Interface mutations in a nanobody against a GIY-YIG domain-containing protein

The nanobody covers a largely helical surface near the C-terminal end of the target sequence, which comes from a Bacteroidota GIY-YIG domain-containing protein. Aromatic and aliphatic side chains lie there among polar and charged ones.

Target sequence: MESSFVYILYSRRLDRYYTGVTTLSVVEQIENHIEKKYGKLNFTQKADDWELYHSIKCEGFAQARRIEMHIKKMKSKIYLQNLKSFPEMVDKLLAKYRNN

Starting nanobody: EVQLVESGGGLVQPGGSLTLSCAASGSISSFILMAWYRQAPGKKRELVAGILWDGSTKYMDSVKGRFTISRDNAKNSVYLQMNSLRAEDTAVYYCAAFLLGPRISDYWGQGTLVTVSS

Folding the sequences together gives this model.
């Protein structure tokens, strides 16, 4: 597994964000969510308009999972918007969790 | 806990200038980002300008060249110099400060009103 990504999706209909990790291409992962390939209780099954909001390329899966957990603990739409607006914050997160 | 207090808002004519100040009750050196947001009636809150821990800055397109954000760590303060003000800059302006995380990452002031009108 060469690369891992933290991805953030947004649904305009729900006005909600979803954060996940994948070793697939981010495009393929988005298609899987839209095509409802992940069980009935998966949050993304509540809408069919999910679009990529932002993605973070990580050096490995462990780093990606740590960053995903970090982002999920923030529970803040503005924090997610800041990650997109300020790449320097992403660089800080990558550095914080680099010892994968 | 850090408290943020904005000041410097008011009524100004188009083309005029204002300086907004954001005073923190404690050290601001640990924040990764400090920023000004604004919210006009009936609109979503939007980022106006941000200043990062390393001094680099970012501005929304409509204010670039007119507004300048700065910080003074010794005074625990962040400033927004607003020049060439327009009616569409009318809004409540909020100061915000952000930690990297992983816990509560954002602190907000109560806002200061800026009205640009003839």
């Amino acid at each position: 597994m060469e690369s891992s990504f933290v991805y953030i999706l947004y649904s305009r209909r729900l006005d909600r964000y979803y954060t996940g990790v994948t070793t697939l291409s981010v495009v393929e992962q988005i298609e899987n969510h839209i095509e409802k390939k992940y069980g009935k209780l998966n949050f993304t099954q509540k809408a069919d308009d999910w679009e990529l909001y932002h993605s973070i390329k990580c050096e490995g899966f462990a780093q990606a999972r740590r960053i995903e957990m970090h982002i999920k603990k923030m529970k803040s739409k503005i924090y997610l918007q800041n990650l997109k607006s300020f790449p320097e914050m992403v660089d800080k997160l990558l550095a914080k969790y680099r010892n994968n | 806990e850090v408290q943020l207090v904005e000041s410097g808002g008011g009524l100004v004519q188009p083309g005029g200038s204002l300086t907004l100040s954001c005073a923190a009750s404690g050290s601001i050196s640990s924040f990764i980002l400090m920023a000004w947001y604004r919210q006009a009636p009936g609109k979503k809150r939007e980022l106006v300008a941000g200043i990062l821990w390393d001094g680099s800055t970012k501005y929304m397109d409509s204010v670039k060249g007119r507004f300048t954000i700065s910080r003074d760590n010794a005074k625990n303060s962040v400033y927004l110099q607003m020049n060439s003000l327009r009616a569409e800059d009318t809004a409540v302006y909020y100061c915000a400060a952000f930690l990297l995380g992983p816990r509560i990452s954002d602190y907000w002031g109560q806002g200061t009103l800026v009205t640009v009108s003839s």

All structures and effects described here come from computational prediction, not measurement. Numbering is sequential along each chain, with no antibody scheme applied. Every mutation is made in the template, meaning the best nanobody so far, which is kept unless a replacement is stated.

The first mutant, L33->M, alters a CDR1 leucine that rests against target N82 and F86. This mutation is expected to weaken the complex greatly. No reliable binding arrangement emerges; the longer, more flexible methionine may fit this spot less well than leucine.

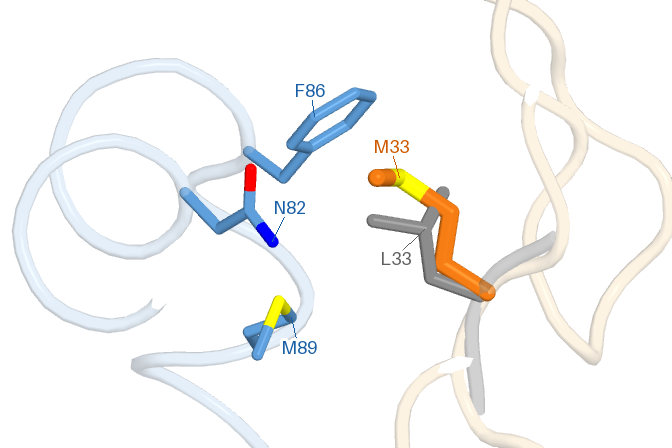
L33->M is overlaid on the template's pose, with the old side chain gray, the new one orange, and target N82, F86 and M89 blue. Each close-up shows one of several predicted models, with close polar atoms joined by dashes; the description keeps to bonds found in a majority of the models.

G101->A and R103->G change two CDR3 residues, the first grazing target H70 and M74, the second only M74. The mutant seems, in the prediction, to bind more strongly than the template and takes its place. Both new residues make only marginal contact, but binder D106 gains a hydrogen bond to target S76, while the backbone of binder L100 loses one to target Y79. The loop probably settles differently, though neither mutation can be credited alone.

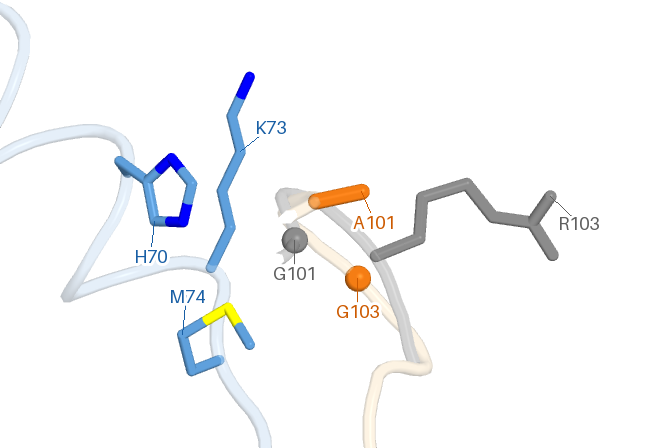
G101->A and R103->G are shown with target H70, K73 and M74.

L33->Y and S105->T replace the leucine beside target N82 and F86 and a CDR3 serine touching target M74. Judged against the template, the predicted hold is far looser, with no dependable pose. Tyrosine may be too bulky, but its effect is inseparable from the threonine's.

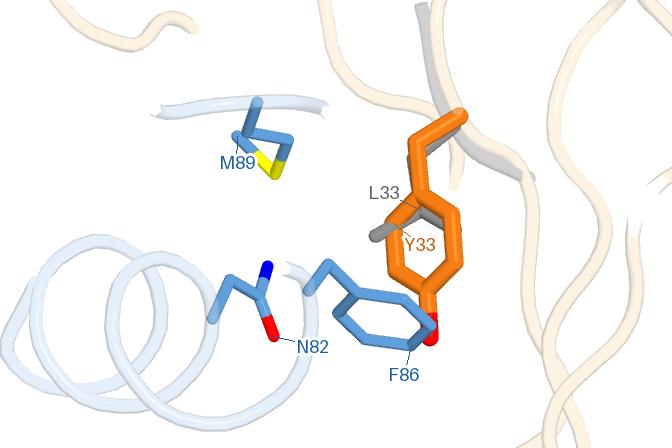
L33->Y is overlaid on the template's pose beside target N82, F86 and M89.

L100->K changes a CDR3 leucine that lies against target K92, L93 and K96 and hydrogen-bonds through its backbone to target H70. With this mutation, the modelled interaction is severely undermined. The nanobody's placement is uncertain; plausibly the added positive charge is repelled by the two target lysines.

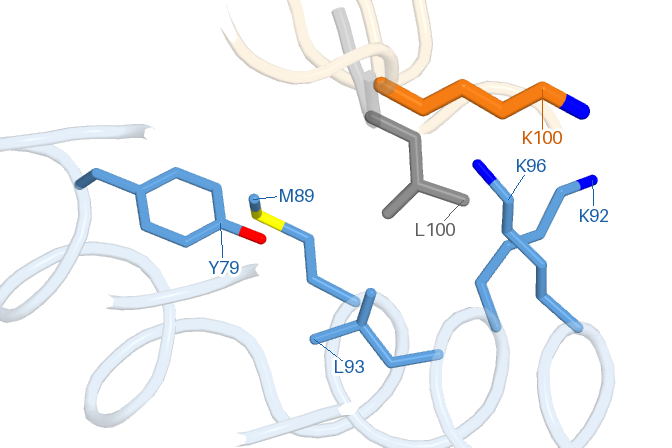
L100->K is shown with target Y79, M89, K92, L93 and K96.

L52->H alters a CDR2 contact with target F86 and E88, and the accompanying D106->T replaces the CDR3 aspartate bonded to target S76. The pair is expected to weaken the complex greatly and gives no trustworthy pose. Disturbing either the nonpolar contact or the hydrogen bond could be responsible.

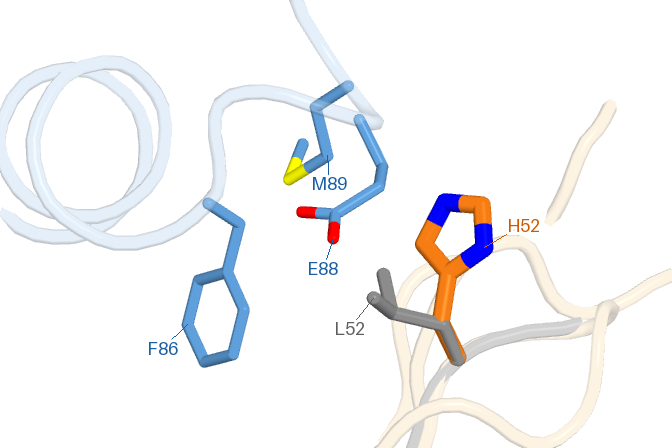
L52->H is overlaid on the template's pose near target F86, E88 and M89.

K58->Y, in CDR2, is combined with S105->T; the original residues touch target F86 and M74, respectively. The mutant appears to bind far less strongly than the template in the prediction, which cannot place it reliably. A rigid ring may fit poorly where lysine can bend, although the threonine could also be the cause.

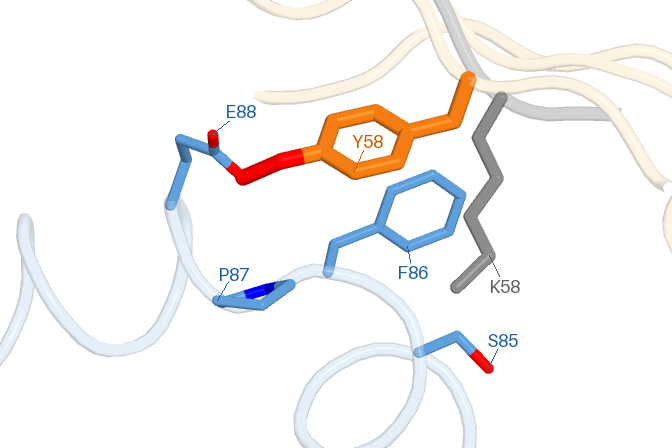
K58->Y is shown with target S85, F86, P87 and E88.

G50->A adds a methyl group to a CDR2 glycine that only brushes target F86. Relative to the template, the computed hold is looser. Alanine sits directly against that ring, suggesting that the added contact amounts to crowding.

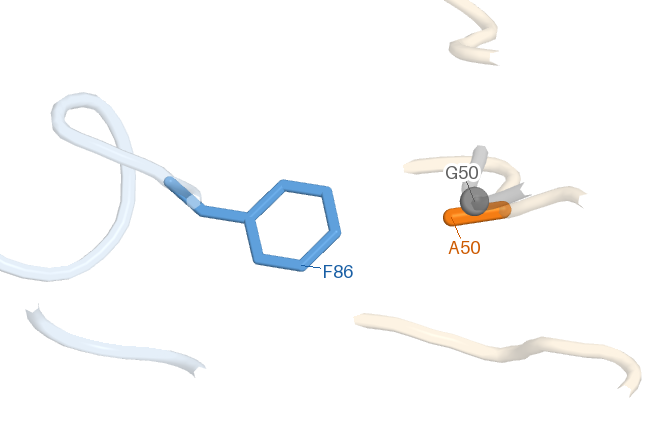
G50->A is shown beside target F86.

L100->H replaces the leucine lying along target K92, L93 and K96, whose backbone bonds to target H70. Owing to this mutation, the predicted interaction is reinforced, and the mutant becomes the template. Histidine contacts target H70, Y79, M89, K92 and L93, hydrogen-bonding to Y79 and the backbone of M89. Binder G103 also gains a backbone-to-backbone bond with target K73. The compact imidazole probably suits this partly polar pocket because it can both pack and form hydrogen bonds.

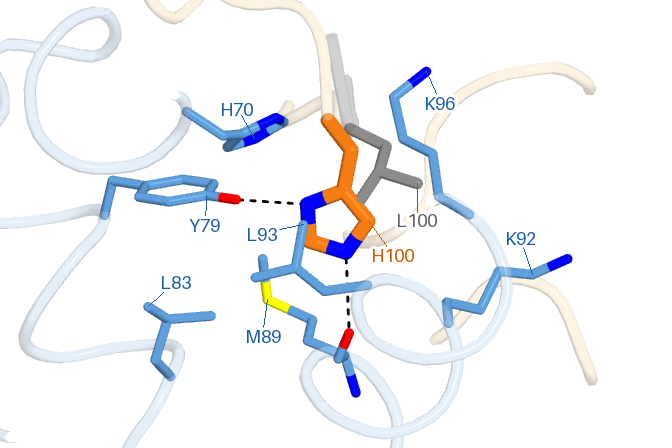
L100->H is shown with target residues including H70, Y79, M89, K92 and L93.

G50->V puts a branched side chain on the glycine that skims target F86. It is expected to weaken the complex greatly. Valine meets the ring, but binder Y37 and L52 lose contact with target I78 and F86, respectively, and binder K58 loses its hydrogen bond to the target S85 backbone. The extra bulk seems to wedge the surfaces apart.

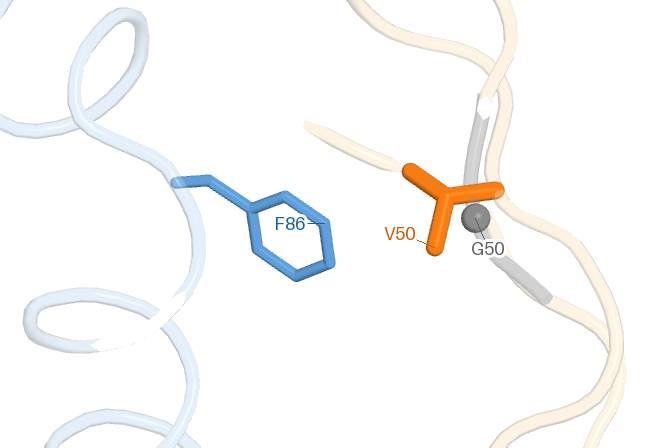
G50->V is shown beside target F86.

H100->Y exchanges the histidine bonded to target Y79 and M89 for a larger aromatic residue. Predicted binding appears much weaker than the template's. Tyrosine still touches both residues but makes neither hydrogen bond. Binder I32 also parts from target M89, and binder G103 loses its bond to target K73. The larger ring probably cannot adopt histidine's position.

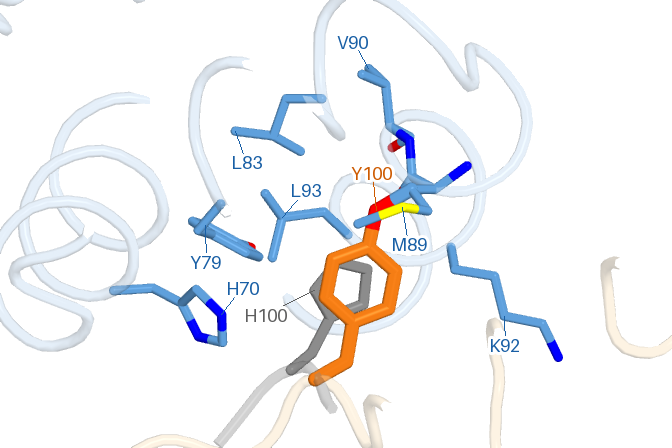
H100->Y is shown with target residues including H70, Y79, M89 and L93.

L33->W places an indole where leucine meets target N82 and F86. Compared with the template, the modelled hold is far looser, and no credible pose results. Together with the methionine mutant, this suggests a space closely matched to leucine.

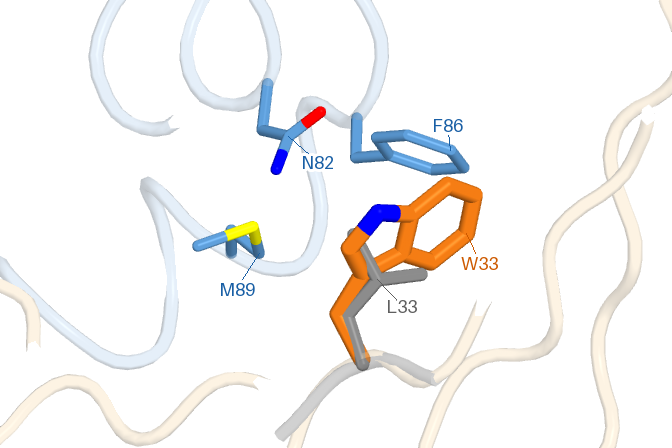
L33->W is overlaid on the template's pose beside target N82, F86 and M89.

D106->F replaces the aspartate that hydrogen-bonds to target S76. As a result, the predicted interaction is badly undermined, leaving the arrangement unresolved. Phenylalanine's side chain cannot form such a bond and may be too large for the site.

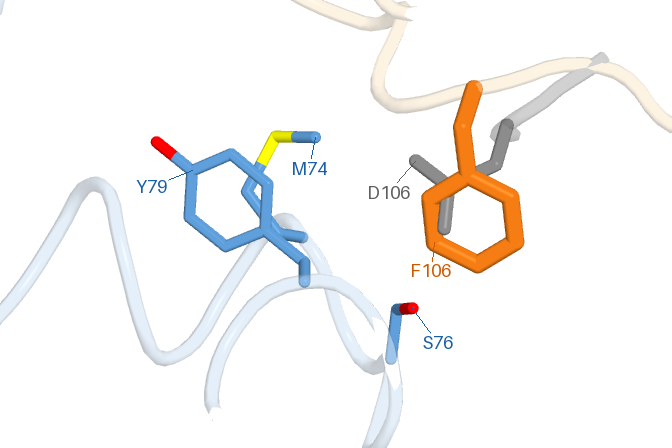
D106->F is overlaid on the template's pose near target M74, S76 and Y79.

H100->G removes the ring bonded to target Y79 and M89, while A101->L enlarges a residue just reaching target H70 and M74. Together they are expected to weaken the complex. Glycine offers only a backbone bond to target H70, and leucine scarcely meets target M74. Binder P102 gains contact with that methionine, but binder G103 loses its bond to target K73. The missing histidine is a likely, though not isolated, cause.

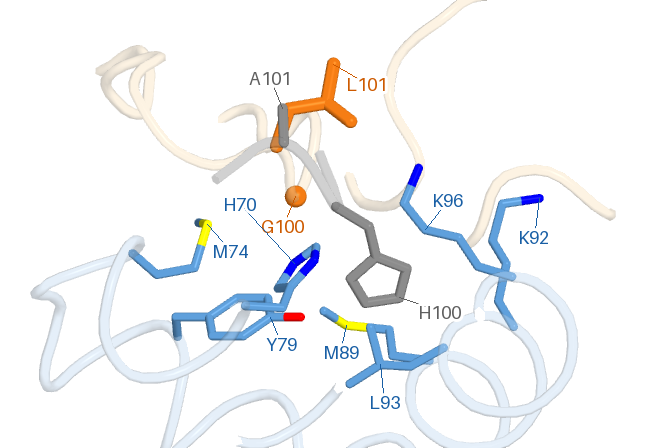
H100->G and A101->L are shown with target residues including H70, M74, Y79 and M89.

G50->N introduces an amide at the glycine bordering target F86. The mutant seems, by computation, to bind far less strongly than the template, and it has no well-defined pose. As with alanine and valine, room is probably lacking, and burying a polar group may add to the cost.

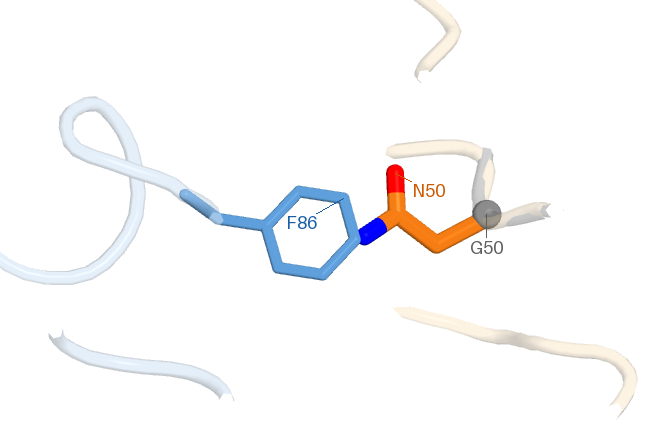
G50->N is overlaid on the template's pose beside target F86.

L99->R changes a CDR3 leucine in faint contact with target M74 and Y79. Judged against the template, the predicted hold is looser. Arginine only grazes target Y79. Binder S105 gains contact with target M74 and Y79, but binder P102 leaves target H70 and K73, and binder G103 loses its bond to the latter. Leucine may therefore help indirectly by shaping the loop.

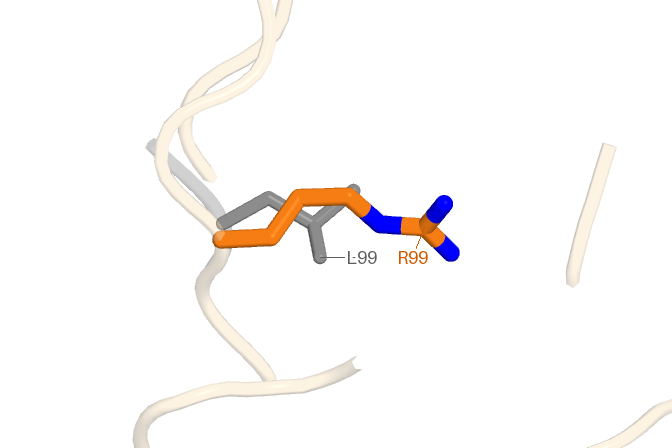
L99->R is shown with no target residue near enough to draw.

L52->H and L99->W replace one leucine lying against target F86 and E88 and another skirting target M74 and Y79. With these mutations, the computed interaction is severely undermined, and no reliable contacts can be assigned. Both mutants containing L52->H fare poorly, which casts suspicion on it without isolating it.

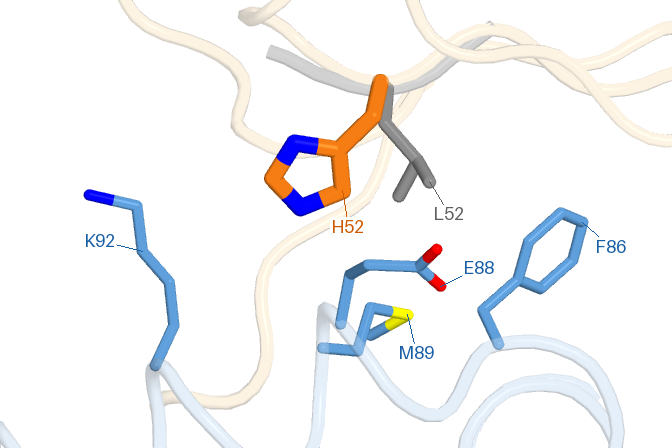
L52->H is overlaid on the template's pose near target F86, E88, M89 and K92.

L33->I alters the contact with target N82 and F86, while G103->E replaces the glycine whose backbone bonds to target K73. The pair is expected to weaken the complex greatly and yields no convincing pose. Isoleucine's different branching, the loss of glycine's flexibility, or both may be responsible.

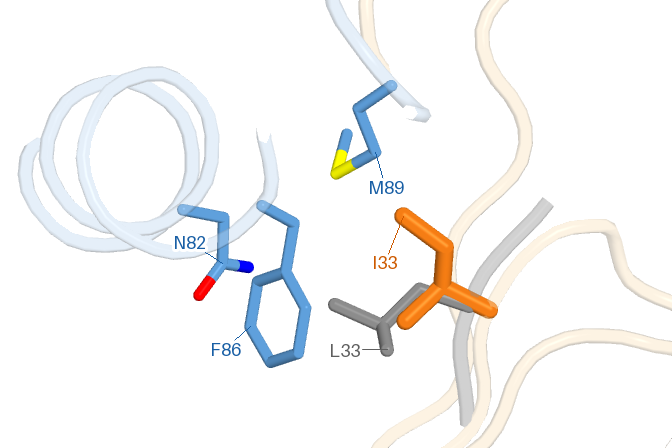
L33->I is overlaid on the template's pose beside target N82, F86 and M89.

K58->F and G103->Q replace the lysine that touches target F86 and bonds to the target S85 backbone, and the glycine bonded to target K73. Predicted binding seems far weaker than the template's, and the pose is uncertain. Phenylalanine lacks lysine's hydrogen-bonding amine and glutamine may constrain the loop, but their shares are unknown.

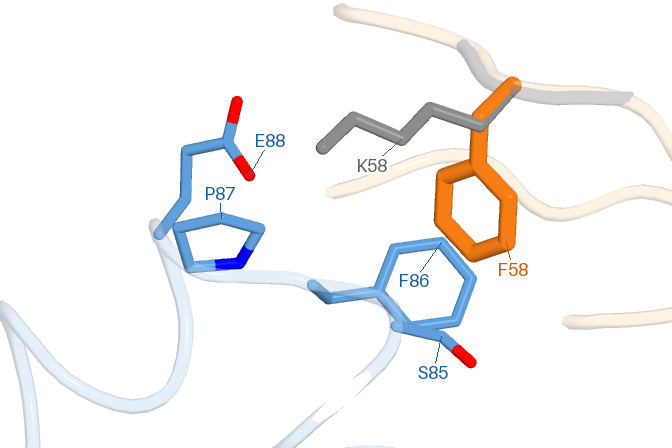
K58->F is shown with target S85, F86, P87 and E88.

The best design overall carries L100->H, G101->A and R103->G. It is predicted to bind far better than the starting nanobody, with moderate confidence in the modelled interface.

Final nanobody: EVQLVESGGGLVQPGGSLTLSCAASGSISSFILMAWYRQAPGKKRELVAGILWDGSTKYMDSVKGRFTISRDNAKNSVYLQMNSLRAEDTAVYYCAAFLHAPGISDYWGQGTLVTVSS

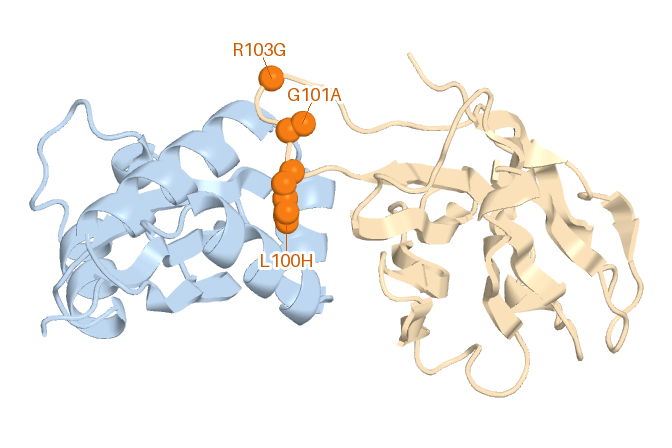
The final complex is shown with the target pale blue, the binder pale orange, and side chains that differ from the start as orange spheres.

The predictions favor a binder that encloses target F86 without crowding it, using L33, framework L47, L52 and K58, which also bonds to the target S85 backbone. Single mutations support leucine at binder position 33 and glycine at 50; the evidence for L52 and K58 comes only from paired mutations. Binder Y37, F98 and W108 cover target I78 with aromatic rings, Y37 also bonds to target N82, and binder I32 and W53 meet target K92, although these positions are not varied.

In CDR3, the predictions favor histidine at 100, to pack and hydrogen-bond between target Y79 and M89, and aspartate at 106, to reach target S76. They also prefer leucine at 99 and the small pair A101 and G103. They argue against lysine or tyrosine at binder position 100, phenylalanine at 106, arginine at 99, longer or bulkier residues at 33, and added bulk at 50.